# Interface mutations in a nanobody designed against a bacterial GNAT family acetyltransferase

The target was a bacterial GNAT family acetyltransferase: MYIVDHETANKRFLIRDNGAIAAEMTYVPSSPELYIVDHTLVDNAYRGQGLGDKLFKAMVEYARENGIKIIPLCPFAKGRFEHYSEDADVLNK

The starting nanobody, numbered sequentially, was: QLQLVESGGGLVQAGGSMRLSCAASRNINDHVVGWHRQAPGKQRELVAKIVLEAGYYADSVKGRFTISRDNTKNTVYLQMNSLKVEDTAVYYCAARNFDTGDLYWGQGTQVTVSS

In silico complex, binder last:
């Protein structure tokens, strides 16, 4: 089971496997209530296992719990908001 | 192809200020632009990045450095105040297209802070 870690100091959500970074999603806070998601990377060896979706859902849940809206600049995050219409409550219009 | 050219580096005394410029060969509104630095014998490290109008800063430079952009000149700036000897490094501009992930680097500009 892959666990998503939120490294607040590094402004990223990430998944490790035996110490190596398997996937990450980075952001830049525009304000305490508005985060810009600027990059998502899933290591080629880990593709096809839903790691990007795990990162996305962790980010959305954190945003929801903390009153944050998301600007999804990276193509992966844009596509996830299009796919998961239920998460539109944290999407910045 | 995107070209990035840094300028504005040089010698400055501790406590002083300096502004670096990163001129892009074309519009970079669709890029995350960052400044990295590499001190002798050290690994290159992210100093600051700007995404749209939002800036991110490494802890070592918060409150002293400001990243900004002028879209009419396709240029990103790093204003460096209260400089310390530890800020001595080659400073590199980097731009990543946030749609494609393509990453471009400038040639670097030397900043030397003397005590």
């Amino acid at each position: 089971m892959y666990i998503v870690d939120h490294e607040t100091a590094n402004k990223r959500f990430l998944i490790r496997d035996n110490g190596a970074i398997a996937a990450e999603m980075t952001y830049v806070p525009s304000s305490p209530e508005l985060y810009i998601v600027d990059h998502t990377l899933v290591d080629n060896a880990y593709r096809g296992q839903g790691l990007g979706d795990k990162l996305f859902k962790a980010m959305v849940e954190y945003a929801r719990e903390n009153g944050i809206k998301i600007i999804p600049l990276c193509p992966f995050a844009k596509g996830r908001f299009e796919h998961y219409s239920e998460d539109a409550d944290v999407l910045n219009k | 192809q995107l070209q990035l050219v840094e300028s504005g580096g040089g010698l400055v005394q501790a406590g002083g200020s300096m502004r670096l410029s990163c001129a892009a060969s074309r519009n970079i509104n669709d890029h995350v632009v960052g400044w990295h630095r590499q001190a002798p014998g050290k690994q290159r490290e992210l100093v600051a990045k700007i995404v749209l109008e939002a800036g991110y800063y490494a802890d070592s430079v918060k409150g002293r450095f400001t990243i900004s952009r002028d879209n009419t000149k396709n240029t990103v700036y790093l204003q460096m105040n209260s400089l310390k000897v530890e800020d001595t490094a080659v400073y590199y501009c980097a731009a990543r297209n946030f749609d494609t992930g393509d990453l471009y680097w400038g040639q670097g500009t030397q900043v030397t802070v003397s005590s």

Binding was never measured, and all structures and effects described here were computed predictions.

## The CDR2 contact surface

The first mutant, L52I, altered a CDR2 leucine that rested against target Ile36. It was predicted to bind about as well as the starting design, which remained the incumbent, or best design so far. Ile52 only grazed Ile36, suggesting that close packing between these residues was dispensable.

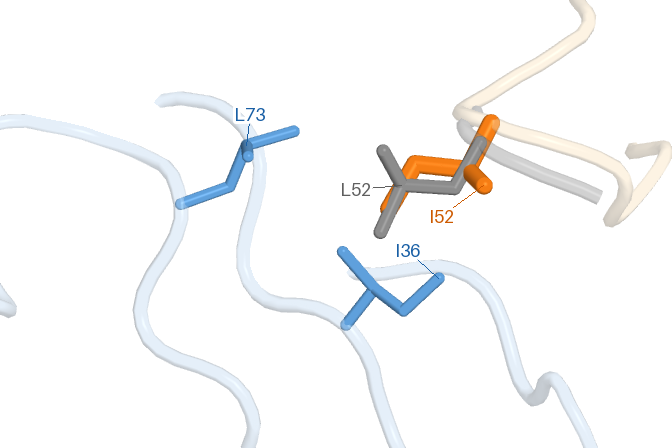
L52I is shown with target Ile36 and Leu73, with the old side chain gray, the new one orange and target residues blue. Here and below, any dashes link polar atoms that lie close in one sampled model; the text follows the consensus of the predictions, so the two can differ.

V51L lengthened a binder side chain nestled against target Val28, Ile36 and Asp38. As modelled, this mutant bound far worse than the incumbent. It could not be placed reliably on the target, perhaps because leucine fitted poorly against these strand residues.

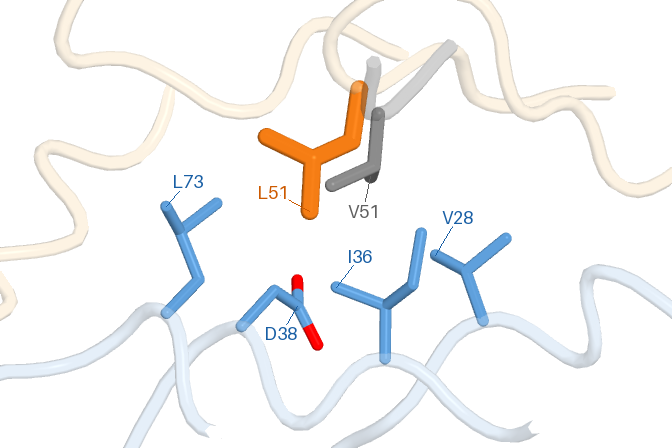
V51L is shown with target Val28, Ile36, Asp38 and Leu73.

K49R replaced a binder lysine that lay against target Val28 and formed a salt bridge with Asp38. It tended to worsen predicted binding greatly. No dependable binding mode emerged although the charge was conserved, so arginine's broader guanidinium group may have been difficult to accommodate.

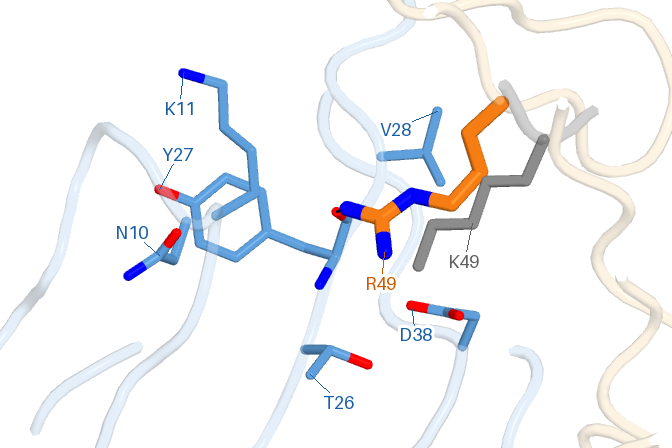
K49R is shown with target Asn10, Lys11, Thr26, Tyr27, Val28 and Asp38.

A54H introduced an imidazole ring where the binder's alanine touched target Ser30. The mutant was expected to bind less avidly than the incumbent. Its placement was uncertain, possibly reflecting limited room beside Ser30.

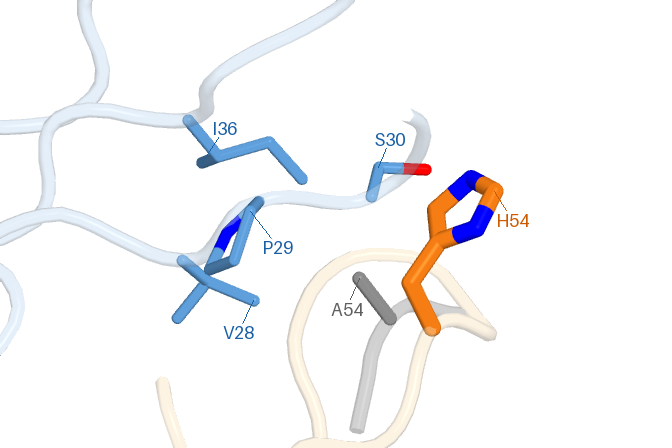
A54H is shown with target Val28, Pro29, Ser30 and Ile36.

## CDR3 and the target loop at Leu73

F98V shortened a CDR3 residue that leaned on target Leu73. The mutant was predicted to bind better, and it became the incumbent. Val98 kept the Leu73 contact, while binder Asp99 lost its salt bridge to target Lys78. A compact aliphatic group apparently suited this loop better than an aromatic ring, and the salt bridge seemed expendable.

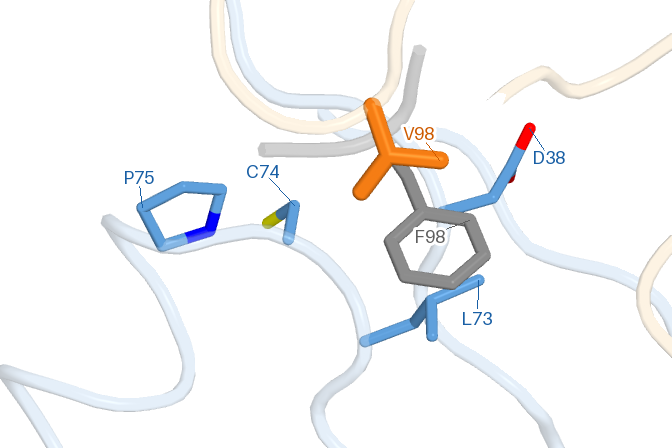
F98V is shown with target Asp38, Leu73, Cys74 and Pro75.

## CDR2 and the interface periphery

V51W placed a bulky indole where the binder's valine met target Val28, Ile36 and Asp38. It tended to weaken modelled binding severely relative to the incumbent, which now carried F98V. No reliable complex was obtained, consistent with a site too confined for either tryptophan or leucine.

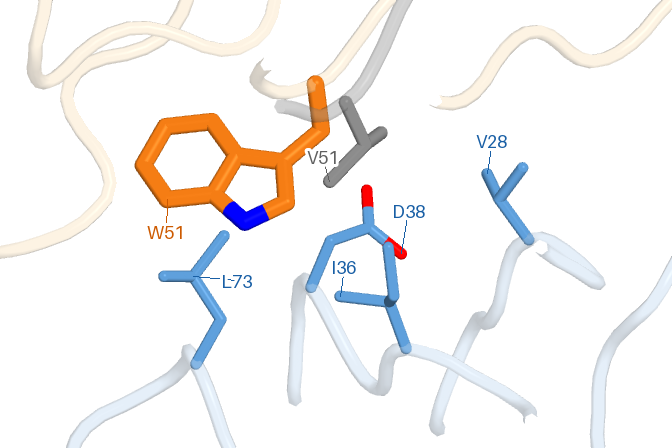
V51W, laid onto the earlier design's pose, is shown with target Val28, Ile36, Asp38 and Leu73.

D30N neutralized a CDR1 aspartate that had no persistent contact with the target. The mutant was expected to bind about as well as the incumbent and was not retained. Asn30 likewise found no regular partner, suggesting that this charge mattered little.

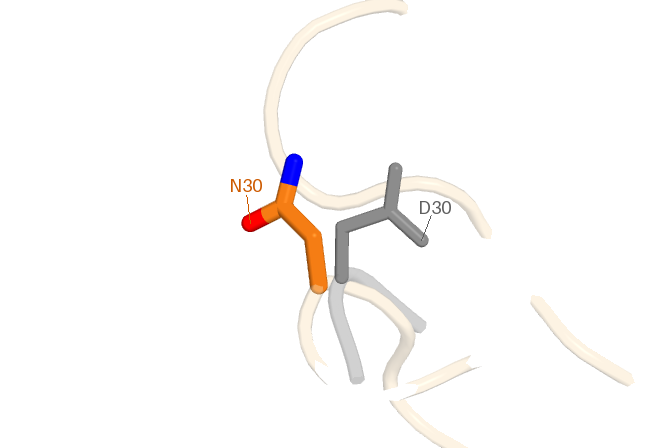
D30N is shown with no target residue close enough to be drawn.

L52D put a carboxylate in place of the binder leucine adjoining target Ile36. As computed, the mutant bound far worse. It had no well-defined position on the target. Since isoleucine had been tolerated, the likely cause was the cost of stripping water from a charge beside a nonpolar surface.

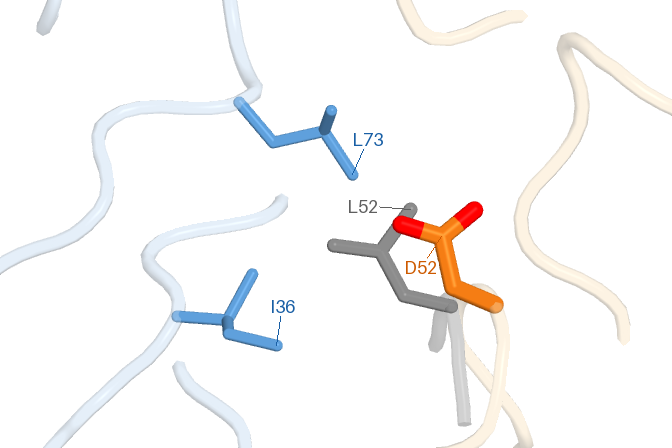
L52D is shown with target Ile36 and Leu73.

E53D shortened a CDR2 glutamate that made no sustained target contact. It tended to leave predicted binding alone, and the incumbent stood. Asp53 was similarly unengaged, which presumably made side-chain length unimportant.

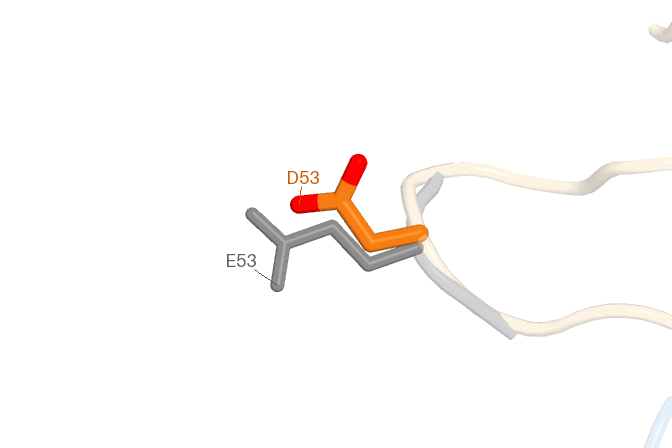
E53D is shown with no target residue within drawing distance.

Y56I exchanged a CDR2 tyrosine, lying across target Lys11 and Val28, for a branched aliphatic residue. The mutant was predicted to bind less avidly than the incumbent. Ile56 retained both partners, so the contacts alone did not explain the decline.

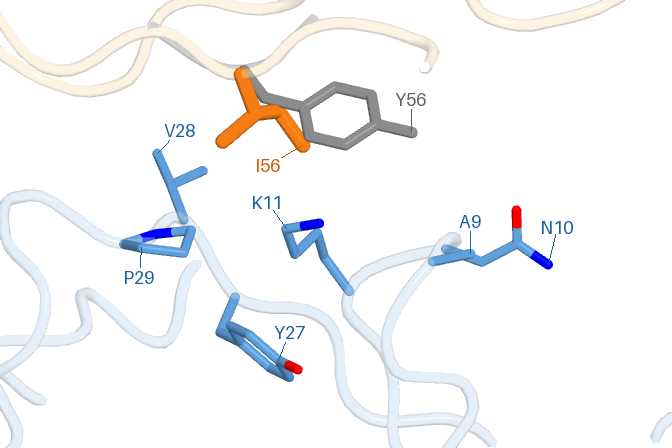
Y56I is shown with target Ala9, Asn10, Lys11, Tyr27, Val28 and Pro29.

## Residues facing target Asp38

V32A trimmed a CDR1 valine that only brushed target Asp38. As modelled, the mutant bound about equally well, and it was not carried forward. Ala32 also brushed Asp38, while binder Val51 lost its packing against target Ile36. The valine's methyl groups at position 32 appeared to contribute little.

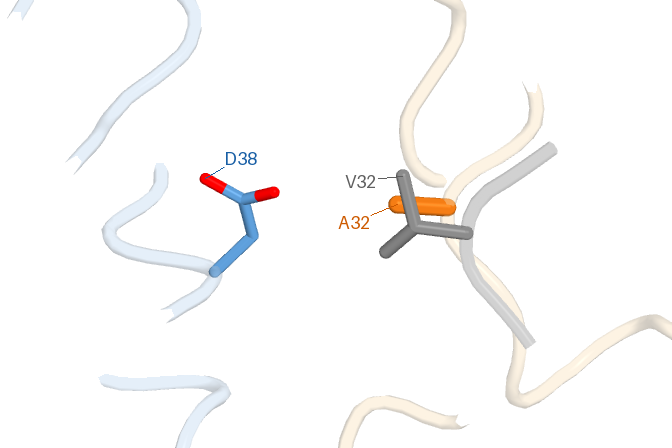
V32A is shown with target Asp38.

V32Y installed a large phenolic side chain at the same marginal contact with target Asp38. It tended to impair predicted binding severely. No convincing arrangement of the complex emerged, and the tolerance of alanine pointed to crowding as a plausible cause.

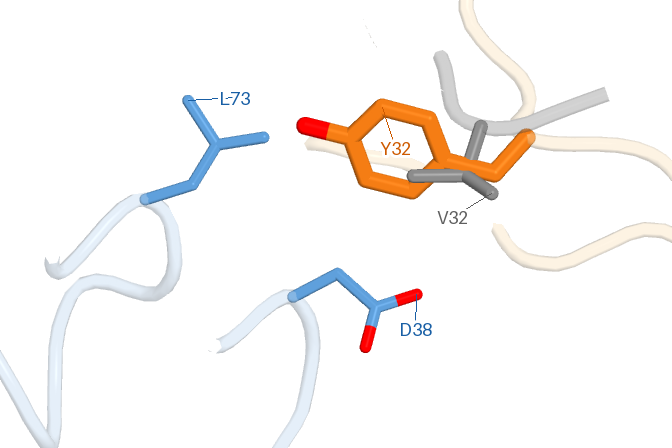
V32Y is shown with target Asp38 and Leu73.

V51S substituted a small polar residue for the binder valine seated against target Val28, Ile36 and Asp38. The mutant was expected to bind far less avidly than the incumbent. Its binding mode was unresolved. Together with the leucine and tryptophan mutants, this implied a need for both valine's compact shape and its hydrophobicity.

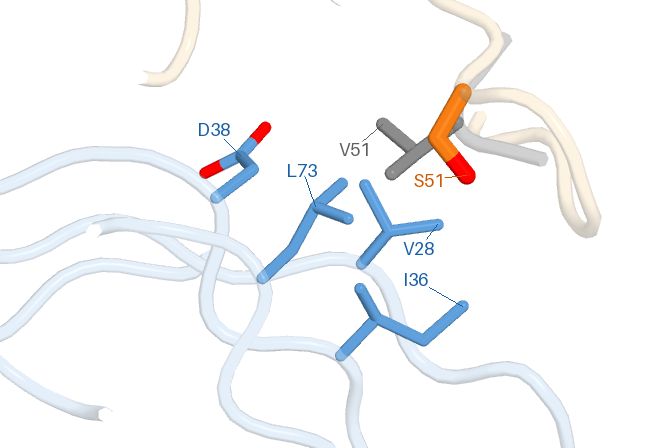
V51S is shown with target Val28, Ile36, Asp38 and Leu73.

## The strand surface at target Lys11 and Val28

Y56A removed the binder's aromatic ring from against target Lys11 and Val28. The mutant was predicted to bind better, and Y56A joined F98V in the incumbent. Ala56 made only glancing contact with Lys11, Val28 and Pro29. Elsewhere, binder Lys49 gained a hydrogen bond to the backbone of target Tyr27, and binder Val51 ceased to pack against Asp38. Removing bulk, much of which isoleucine had preserved, may have let CDR2 settle more favorably.

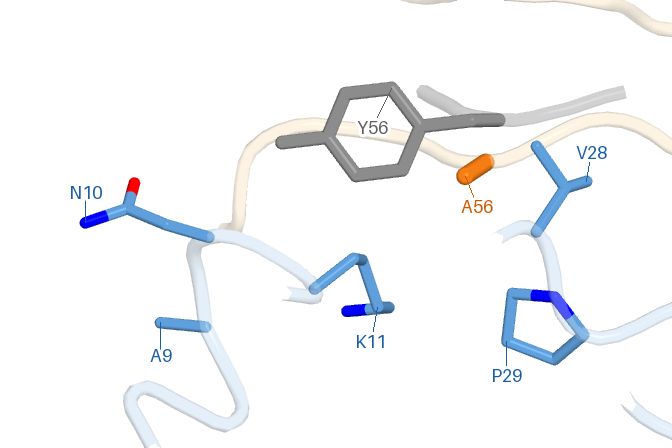
Y56A is shown with target Ala9, Asn10, Lys11, Val28 and Pro29.

## The polar patch at target Asp38 and His39

V32T swapped a methyl group for a hydroxyl on the CDR1 valine that skimmed target Asp38. It tended to improve modelled binding and was added to the incumbent. Thr32 packed against Asp38 and hydrogen-bonded to it, while binder Lys49 lost its Asp38 salt bridge and gained contact with target Lys11. Threonine plausibly gave the carboxylate a donor that valine and alanine lacked, without tyrosine's bulk.

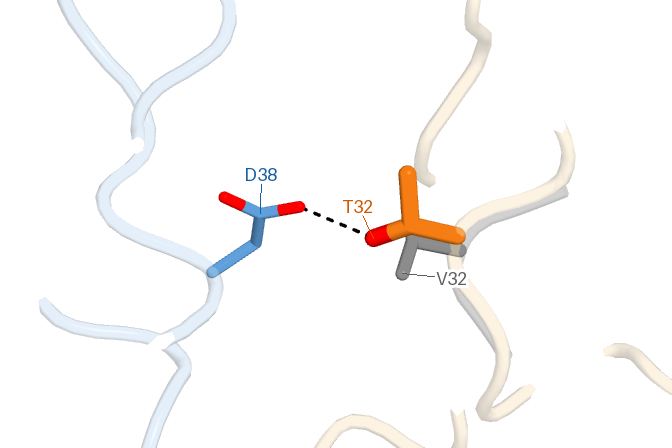
V32T is shown with target Asp38.

R96N replaced a CDR3 arginine lying against target His39 with a short, neutral amide. The mutant was expected to bind less avidly than the incumbent. Asn96 kept the His39 contact and added a hydrogen bond to it, so the contacts did not account for the result. Arginine's reach or charge may have mattered more.

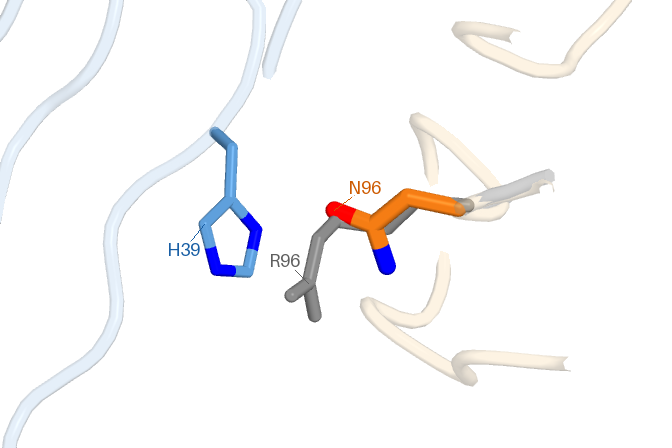
R96N is shown with target His39.

## What the predictions favored

The best design combined V32T, Y56A and F98V, and was predicted to bind far better than the starting nanobody, with a confidently modelled interface. Its sequence was: QLQLVESGGGLVQAGGSMRLSCAASRNINDHTVGWHRQAPGKQRELVAKIVLEAGAYADSVKGRFTISRDNTKNTVYLQMNSLKVEDTAVYYCAARNVDTGDLYWGQGTQVTVSS

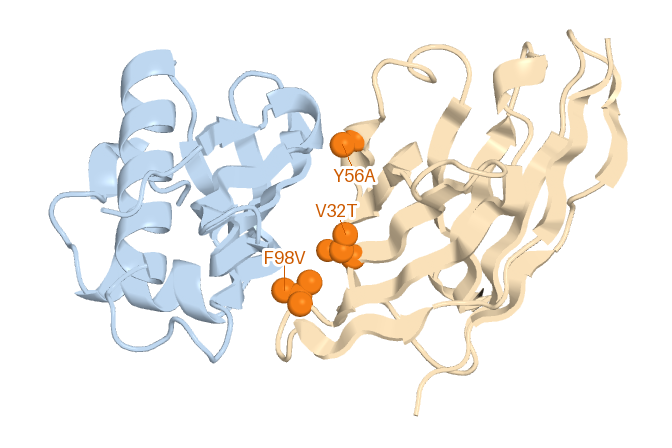
The whole complex is shown with the target pale blue, the binder pale orange and side chains differing from the start as orange spheres.

The predictions favored an interface built around CDR2. Binder Val51 lay against target Val28 and Ile36, and none of its replacements was tolerated. Position 52 accepted either leucine or isoleucine, with Leu52 contacting target Leu73 in the best design. Lysine was strongly preferred to arginine at position 49, where it ultimately touched target Lys11 and Val28 and hydrogen-bonded to the Tyr27 backbone.

Around this core, the predictions mostly favored small binder residues: alanine at 54 beside target Ser30, alanine at 56 beside Lys11, threonine at 32 as a donor to Asp38, and valine at 98 against Leu73 and Cys74. Position 96, beside target His39, was an exception, preferring arginine to asparagine. Conservative mutations at binder positions 30 and 53 made little difference.

The predictions argued against large side chains at binder positions 32, 51 and 54, a polar residue at 51 and a negative charge at 52. Overall, they favored compact, well-fitted side chains over the preservation of every salt bridge.